# An antibody Fv against a bacterial CdiA nuclease domain

The starting design is an antibody Fv that straddles strands and helices of its target, a bacterial tRNA nuclease CdiA C-terminal domain-containing protein. All structures here are modelled, and every gain or loss in binding is a judgement computed from the predicted interface, not a measurement.

Target sequence: MAKSKGKILPNGVVLENHEMATVVFLTELGYDIELIPPSRIEGLRSPDIRMLEIAWEIKTPKGSSRWTIENQFRRAVKQSSHLVFDARRLKMPSGKIIREVSKQFYHFKGIKRLMLITKQGDLVDFEK

Starting design: VH: DVQLQESGPGLVKPSQSLSLTCTVTGYSITSGRNWNWIRQFPGNELEWMGYIRFTGYVYYNPSLKSRISITRDTSKNQFFLQLNPVTTEDTATYYCARPSPNSLQPAYWGQGTLVTVSA VL: DIKMTQSPSLMSASPGEKVTMTCSASSSVDEVYWYQQKPRSSPKPWIYLVDMKASGVPARFSGSGSGTSYSLTISSMEAEDAATYYCQQKNKRRYTFGAGTKLEIK

HC and LC mark the binder's heavy and light chains, and numbering runs sequentially along each chain. CDR-H1 meets the target strand carrying D125 and E127, with CDR-H3 alongside. CDR-H2 covers target L29, Y31, L52 and M115, while the light chain reaches target D122 and the helix bearing S94, I98 and R99.

## CDR-H1 and the loops around it

What happens when CDR-H1 takes the mutation HC Y27R? The result is a large predicted loss. The tyrosine hydrogen-bonds to target E127, and arginine might seem a natural partner for that acid, yet the variant has no reliable pose. Perhaps the ring holds the loop in a way a flexible side chain cannot.

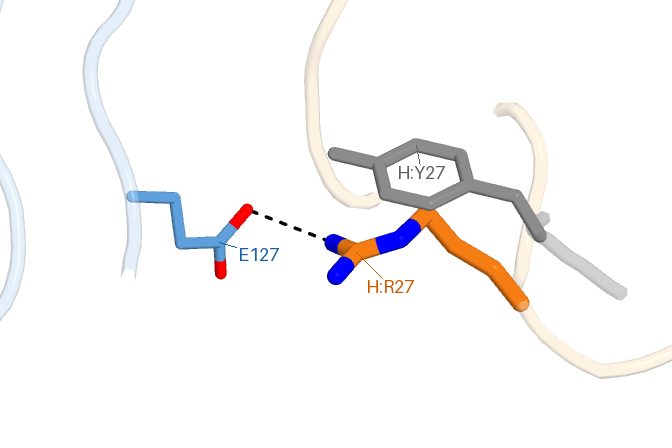
HC Y27R near target E127, with the old side chain gray, the new one orange and target residues blue, as in all close-ups. These views use one predicted model apiece and draw its polar contacts as dashes; only those that persist from model to model count as bonds in the text.

How does HC R53L + LC N91R, in CDR-H2 and CDR-L3, compare? It scores level with the starting design. HC R53 only grazes target L29 and L123, and leucine still grazes L29. Either residue at LC 91 just brushes target Q120, so there seems little here to disturb.

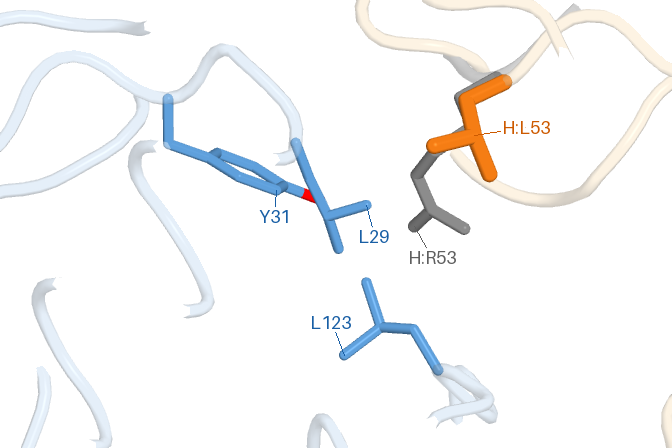
HC R53L with target L29, Y31 and L123.

And HC T55Y + HC Y60F, both in CDR-H2? This pair ranks far worse, and the model cannot place it with confidence. HC T55 rests against target Y31, while HC Y60 has no lasting contact. A tyrosine may crowd the threonine's site, but the step cannot separate the mutations.

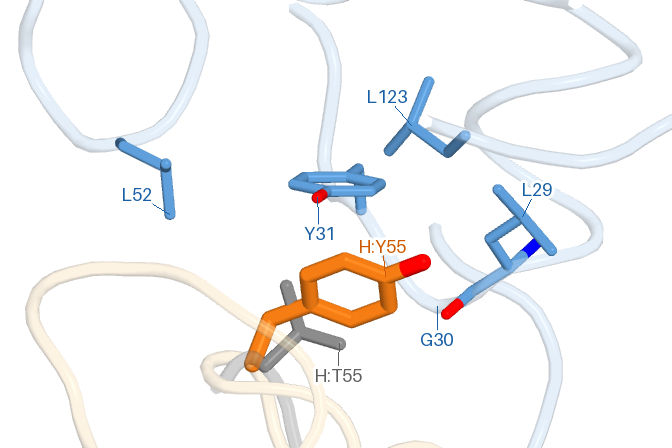
HC T55Y, laid onto the earlier design's pose, with target L29, G30 and Y31.

What does HC P101H + LC L49N do to CDR-H3 and CDR-L2? The calculation strongly disfavors it. HC P101 lightly touches target Y106 and D125 through E127; LC L49 lies against target I98, and its backbone hydrogen-bonds to R99. No dependable pose remains. Losing proline's rigidity or leucine's hydrophobic surface could each be responsible.

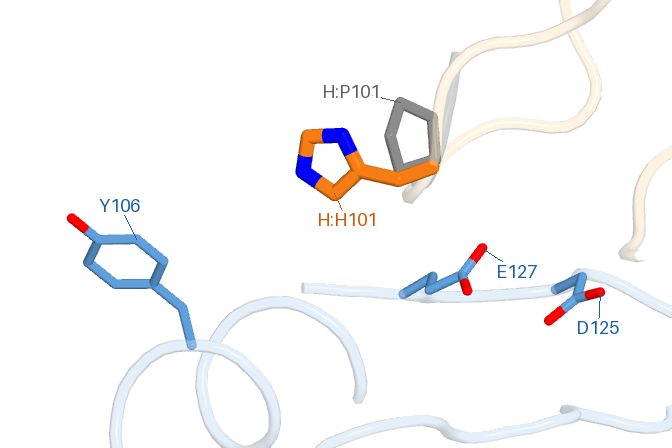
HC P101H with target Y106, D125 and E127.

Where does HC R33K, back in CDR-H1, land? It scores below the starting design. Arginine forms salt bridges with target D125 and E127 and hydrogen-bonds to the D125 backbone. Lysine keeps the charge but lacks the flat, branched tip, and its pose is uncertain. Positive charge alone appears insufficient.

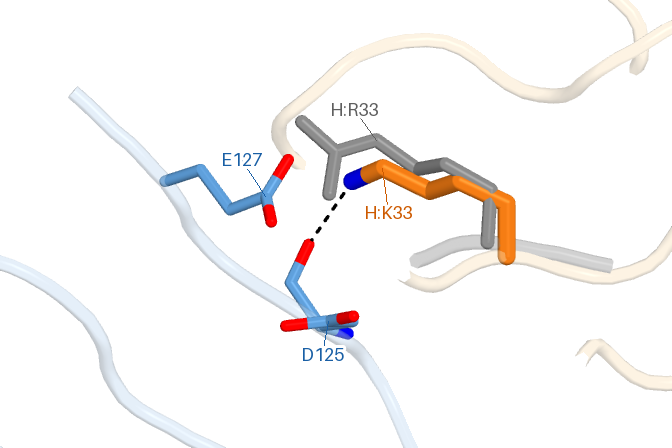
HC R33K with target D125 and E127.

What about HC R33Y + LC N91E? This is a large predicted gain, and the pair becomes the running best. Tyrosine lies across target D125 and E127, with a backbone hydrogen bond to the former and a hydrogen bond to the latter. LC E91 still only brushes target Q120.

The surroundings shift too. HC R53 now forms a salt bridge with target D125, HC N102 pairs backbone to backbone with it, and LC R93 settles against target G121. HC Y57 leaves target K3, and LC K90 loses its salt bridge to target D122. Tyrosine may free D125 for new partners, though neither mutation is tested alone.

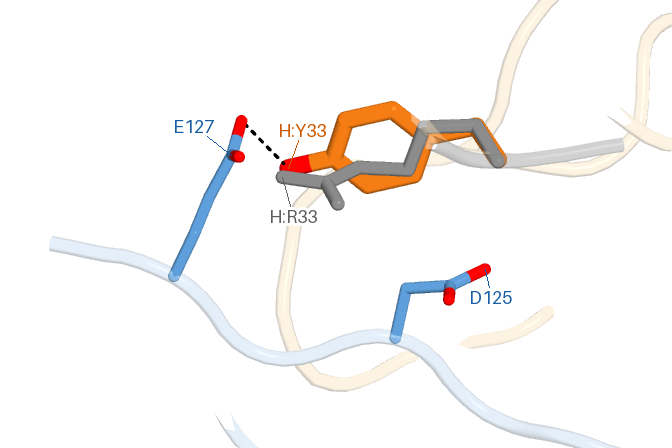
HC R33Y with target D125 and E127.

## CDR-H3 and the light-chain edge

What comes of HC N102G in CDR-H3? It ranks better and is carried forward. Asparagine's hydrogen bond to target S102 and its packing against Y106 and F126 disappear, while the backbone pairing with D125 stays. Lost contacts do not explain a gain, but glycine's flexibility may let that backbone sit with less strain.

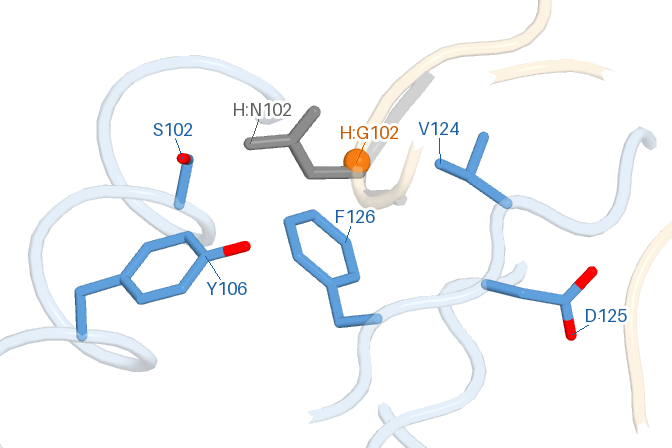
HC N102G with target S102, Y106, D125 and F126.

How does HC G102N + LC D30N fare? It scores far below the running best. Asparagine keeps the backbone bond to target D125 and again touches F126. In CDR-L1, position 30 trades faint contact with target P93 and S94 for faint contact with Q120. The previous step already favors glycine, and the larger drop here suggests that LC D30N adds a cost.

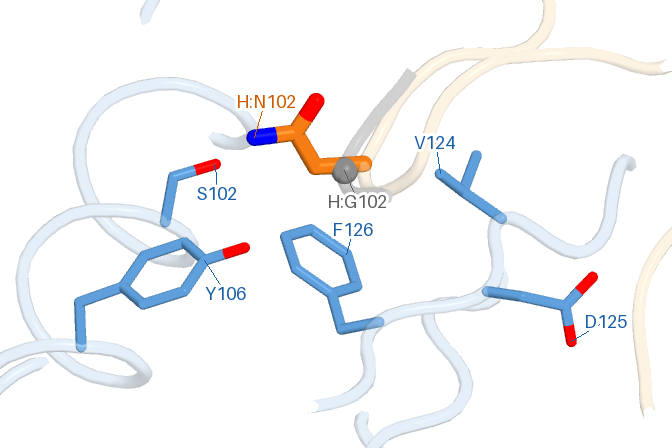
HC G102N with target Y106, D125 and F126.

What follows from LC D51G in CDR-L2? The calculation disfavors it. Aspartate forms a salt bridge with target R99 on the helix, whereas glycine has no lasting contact. At target D122, LC K90 regains its salt bridge and LC Y95 loses a hydrogen bond. The missing partner for R99 is the likeliest cause.

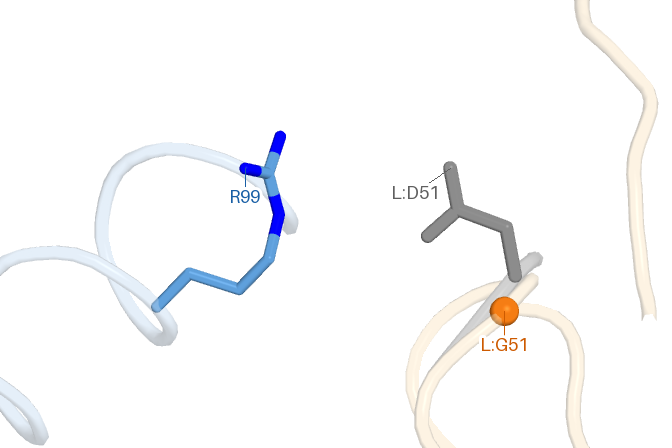
LC D51G with target R99.

## CDR-H2 and the rim of the interface

How does the running best respond to HC R53I? It takes a large predicted loss. Arginine now hydrogen-bonds to target Y31, rests on L123 and pairs with D125, while isoleucine only meets L29. New light-chain bonds to target G121 and D122 do not compensate. Position 53 tolerated a swap earlier, probably because arginine had not yet engaged D125.

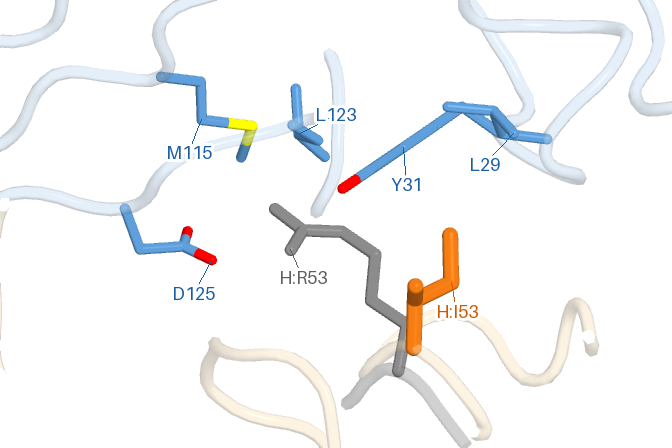
HC R53I with target L29, Y31, L123 and D125.

Next door, what does HC F54E bring? It scores above the running best and takes its place. Phenylalanine packs against target L52 and M115. Glutamate instead lies against target Y31, hydrogen-bonds to it and forms a salt bridge with R113, while HC T55 gains contact with target G30. These polar partners seem to outweigh both the lost hydrophobic packing and the nearby negative charge of target D125.

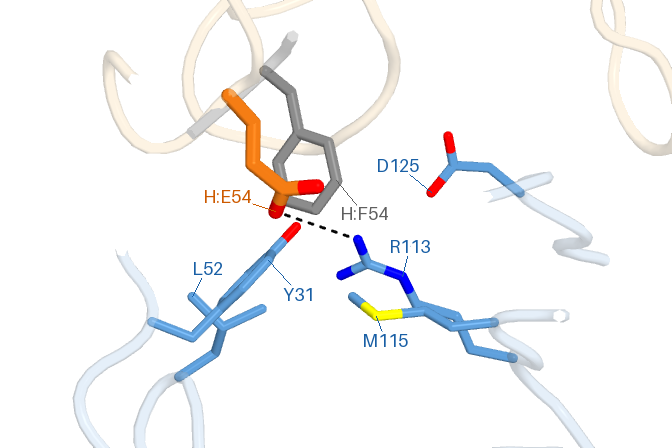
HC F54E with target Y31, L52, R113, M115 and D125.

Does LC E31T + LC K90H, in CDR-L1 and CDR-L3, move the ranking? It is essentially a tie, so the running best stays. Threonine gives up glutamate's hydrogen bonds to target S94 and the G95 backbone. Histidine, like lysine, only skims target Q120 and D122. Bonds at this end of the helix may be worth little.

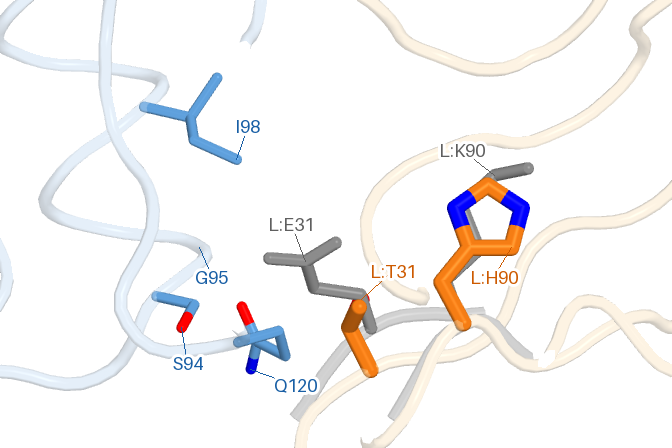
LC E31T + LC K90H with target S94, G95, I98 and Q120.

What does HC G56A do within CDR-H2? The calculation is indifferent, and glycine is retained. Alanine's methyl firms up a faint contact with target K3, while HC E54 loses both its salt bridge to target R113 and its closeness to D125. These effects may cancel, and that salt bridge alone may not explain glutamate's advantage.

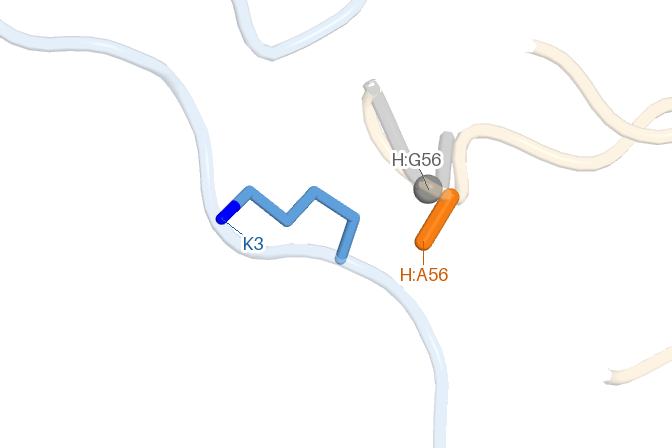
HC G56A with target K3.

How does HC G32D + HC Y57N, spanning CDR-H1 and CDR-H2, turn out? It ranks far worse. Aspartate gains a salt bridge with target R113 but sits close to the acidic D125 and E127. Asparagine replaces tyrosine's packing on target L29 with a hydrogen bond to its backbone. HC Y33 and HC T55 lose hydrogen bonds to target D125 and L29, respectively. Repulsion and lost packing are both plausible causes.

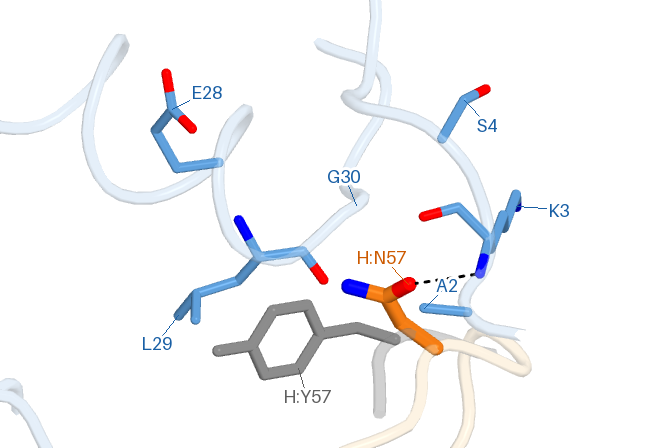
HC Y57N with target K3, E28, L29 and G30.

What if the mutation is HC R53F? The calculation disfavors it by a wide margin. The ring packs against target L29 and L123 but cannot replace arginine's bonds to Y31 and D125. Farther away, LC L49 loses its hydrogen bond to target R99 and LC R93 its salt bridge to D122. As with isoleucine, hydrophobic contact seems a poor substitute.

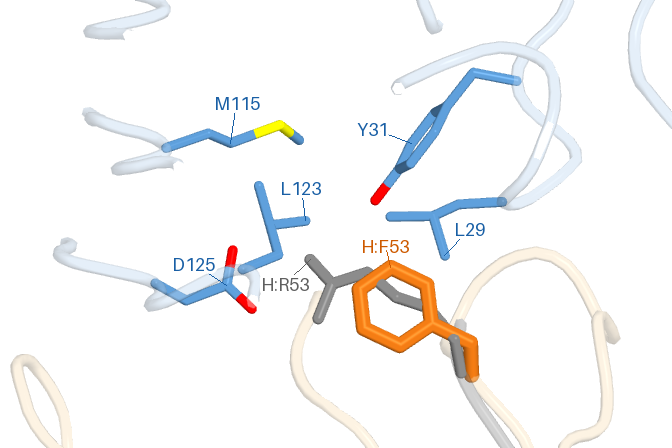
HC R53F with target L29, Y31, L123 and D125.

Where does HC E54W + LC E91N rank? It falls far below the running best. Tryptophan touches target L52 and gives up the bonds to Y31 and R113, while HC T55 loses its hold on target L29 and G30. LC 91 still only grazes target Q120, and LC K90 replaces LC R93 in the salt bridge to target D122. The bulky ring may displace CDR-H2, although the light-chain reversion could contribute.

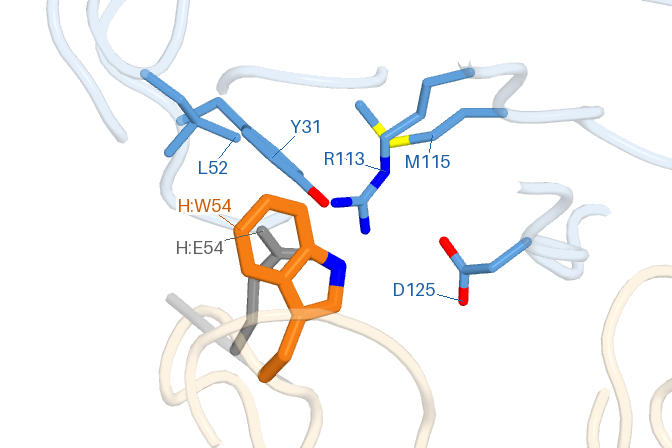
HC E54W with target Y31, L52 and R113.

And what of HC R53L + HC T55V? The pair gives a predicted loss. Leucine rests on target L29 without arginine's bonds to Y31 and D125. Valine keeps contact with target Y31 but leaves G30 and, lacking a hydroxyl, loses the hydrogen bond to the L29 backbone. Both remove polar contacts, and the contacts do not show why this drop is milder than with isoleucine or phenylalanine at HC 53.

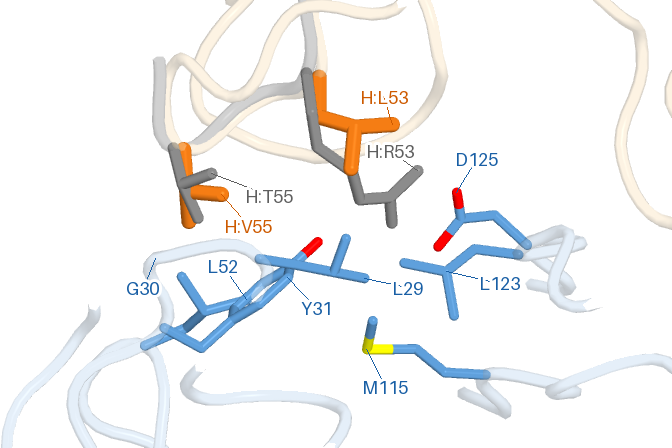
HC R53L + HC T55V with target L29, G30, Y31 and D125.

## What this target wants

The best design overall carries HC R33Y + HC F54E + HC N102G + LC N91E. It ranks far better than the start, with a confidently predicted interface.

Final design: VH: DVQLQESGPGLVKPSQSLSLTCTVTGYSITSGYNWNWIRQFPGNELEWMGYIRETGYVYYNPSLKSRISITRDTSKNQFFLQLNPVTTEDTATYYCARPSPGSLQPAYWGQGTLVTVSA VL: DIKMTQSPSLMSASPGEKVTMTCSASSSVDEVYWYQQKPRSSPKPWIYLVDMKASGVPARFSGSGSGTSYSLTISSMEAEDAATYYCQQKEKRRYTFGAGTKLEIK

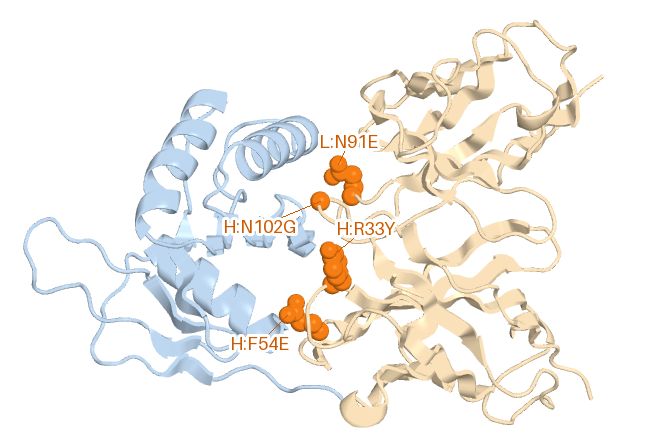
The whole final complex, with the target pale blue, the binder pale orange and side chains that differ from the start as orange spheres.

The predictions favor a binder organized around target D125 and E127. That means tyrosines at HC 27 and HC 33, arginine at HC 53 to pair with D125, and glycine at HC 102, whose backbone meets the target strand. Beside this core, they favor glutamate at HC 54 for target Y31 and R113, and aspartate at LC 51 for target R99.

Support is less direct for the small hydroxyl side chain at HC 55, the ring at HC 57, leucine at LC 49 and the acids at LC 30 and LC 91, since these change only in pairs. HC L104, LC R93 and LC Y95 cover the strand around target D122 but go untested. HC 56, LC 31 and LC 90 appear tolerant.

The calculations argue against hydrophobic replacements for HC R53 once it engages target D125, and against arginine at HC 27 or lysine at HC 33, despite the acids opposite. With less certainty, they also discourage large rings at HC 54 and HC 55 and an acid at HC 32, where a new salt bridge comes with like charges close by.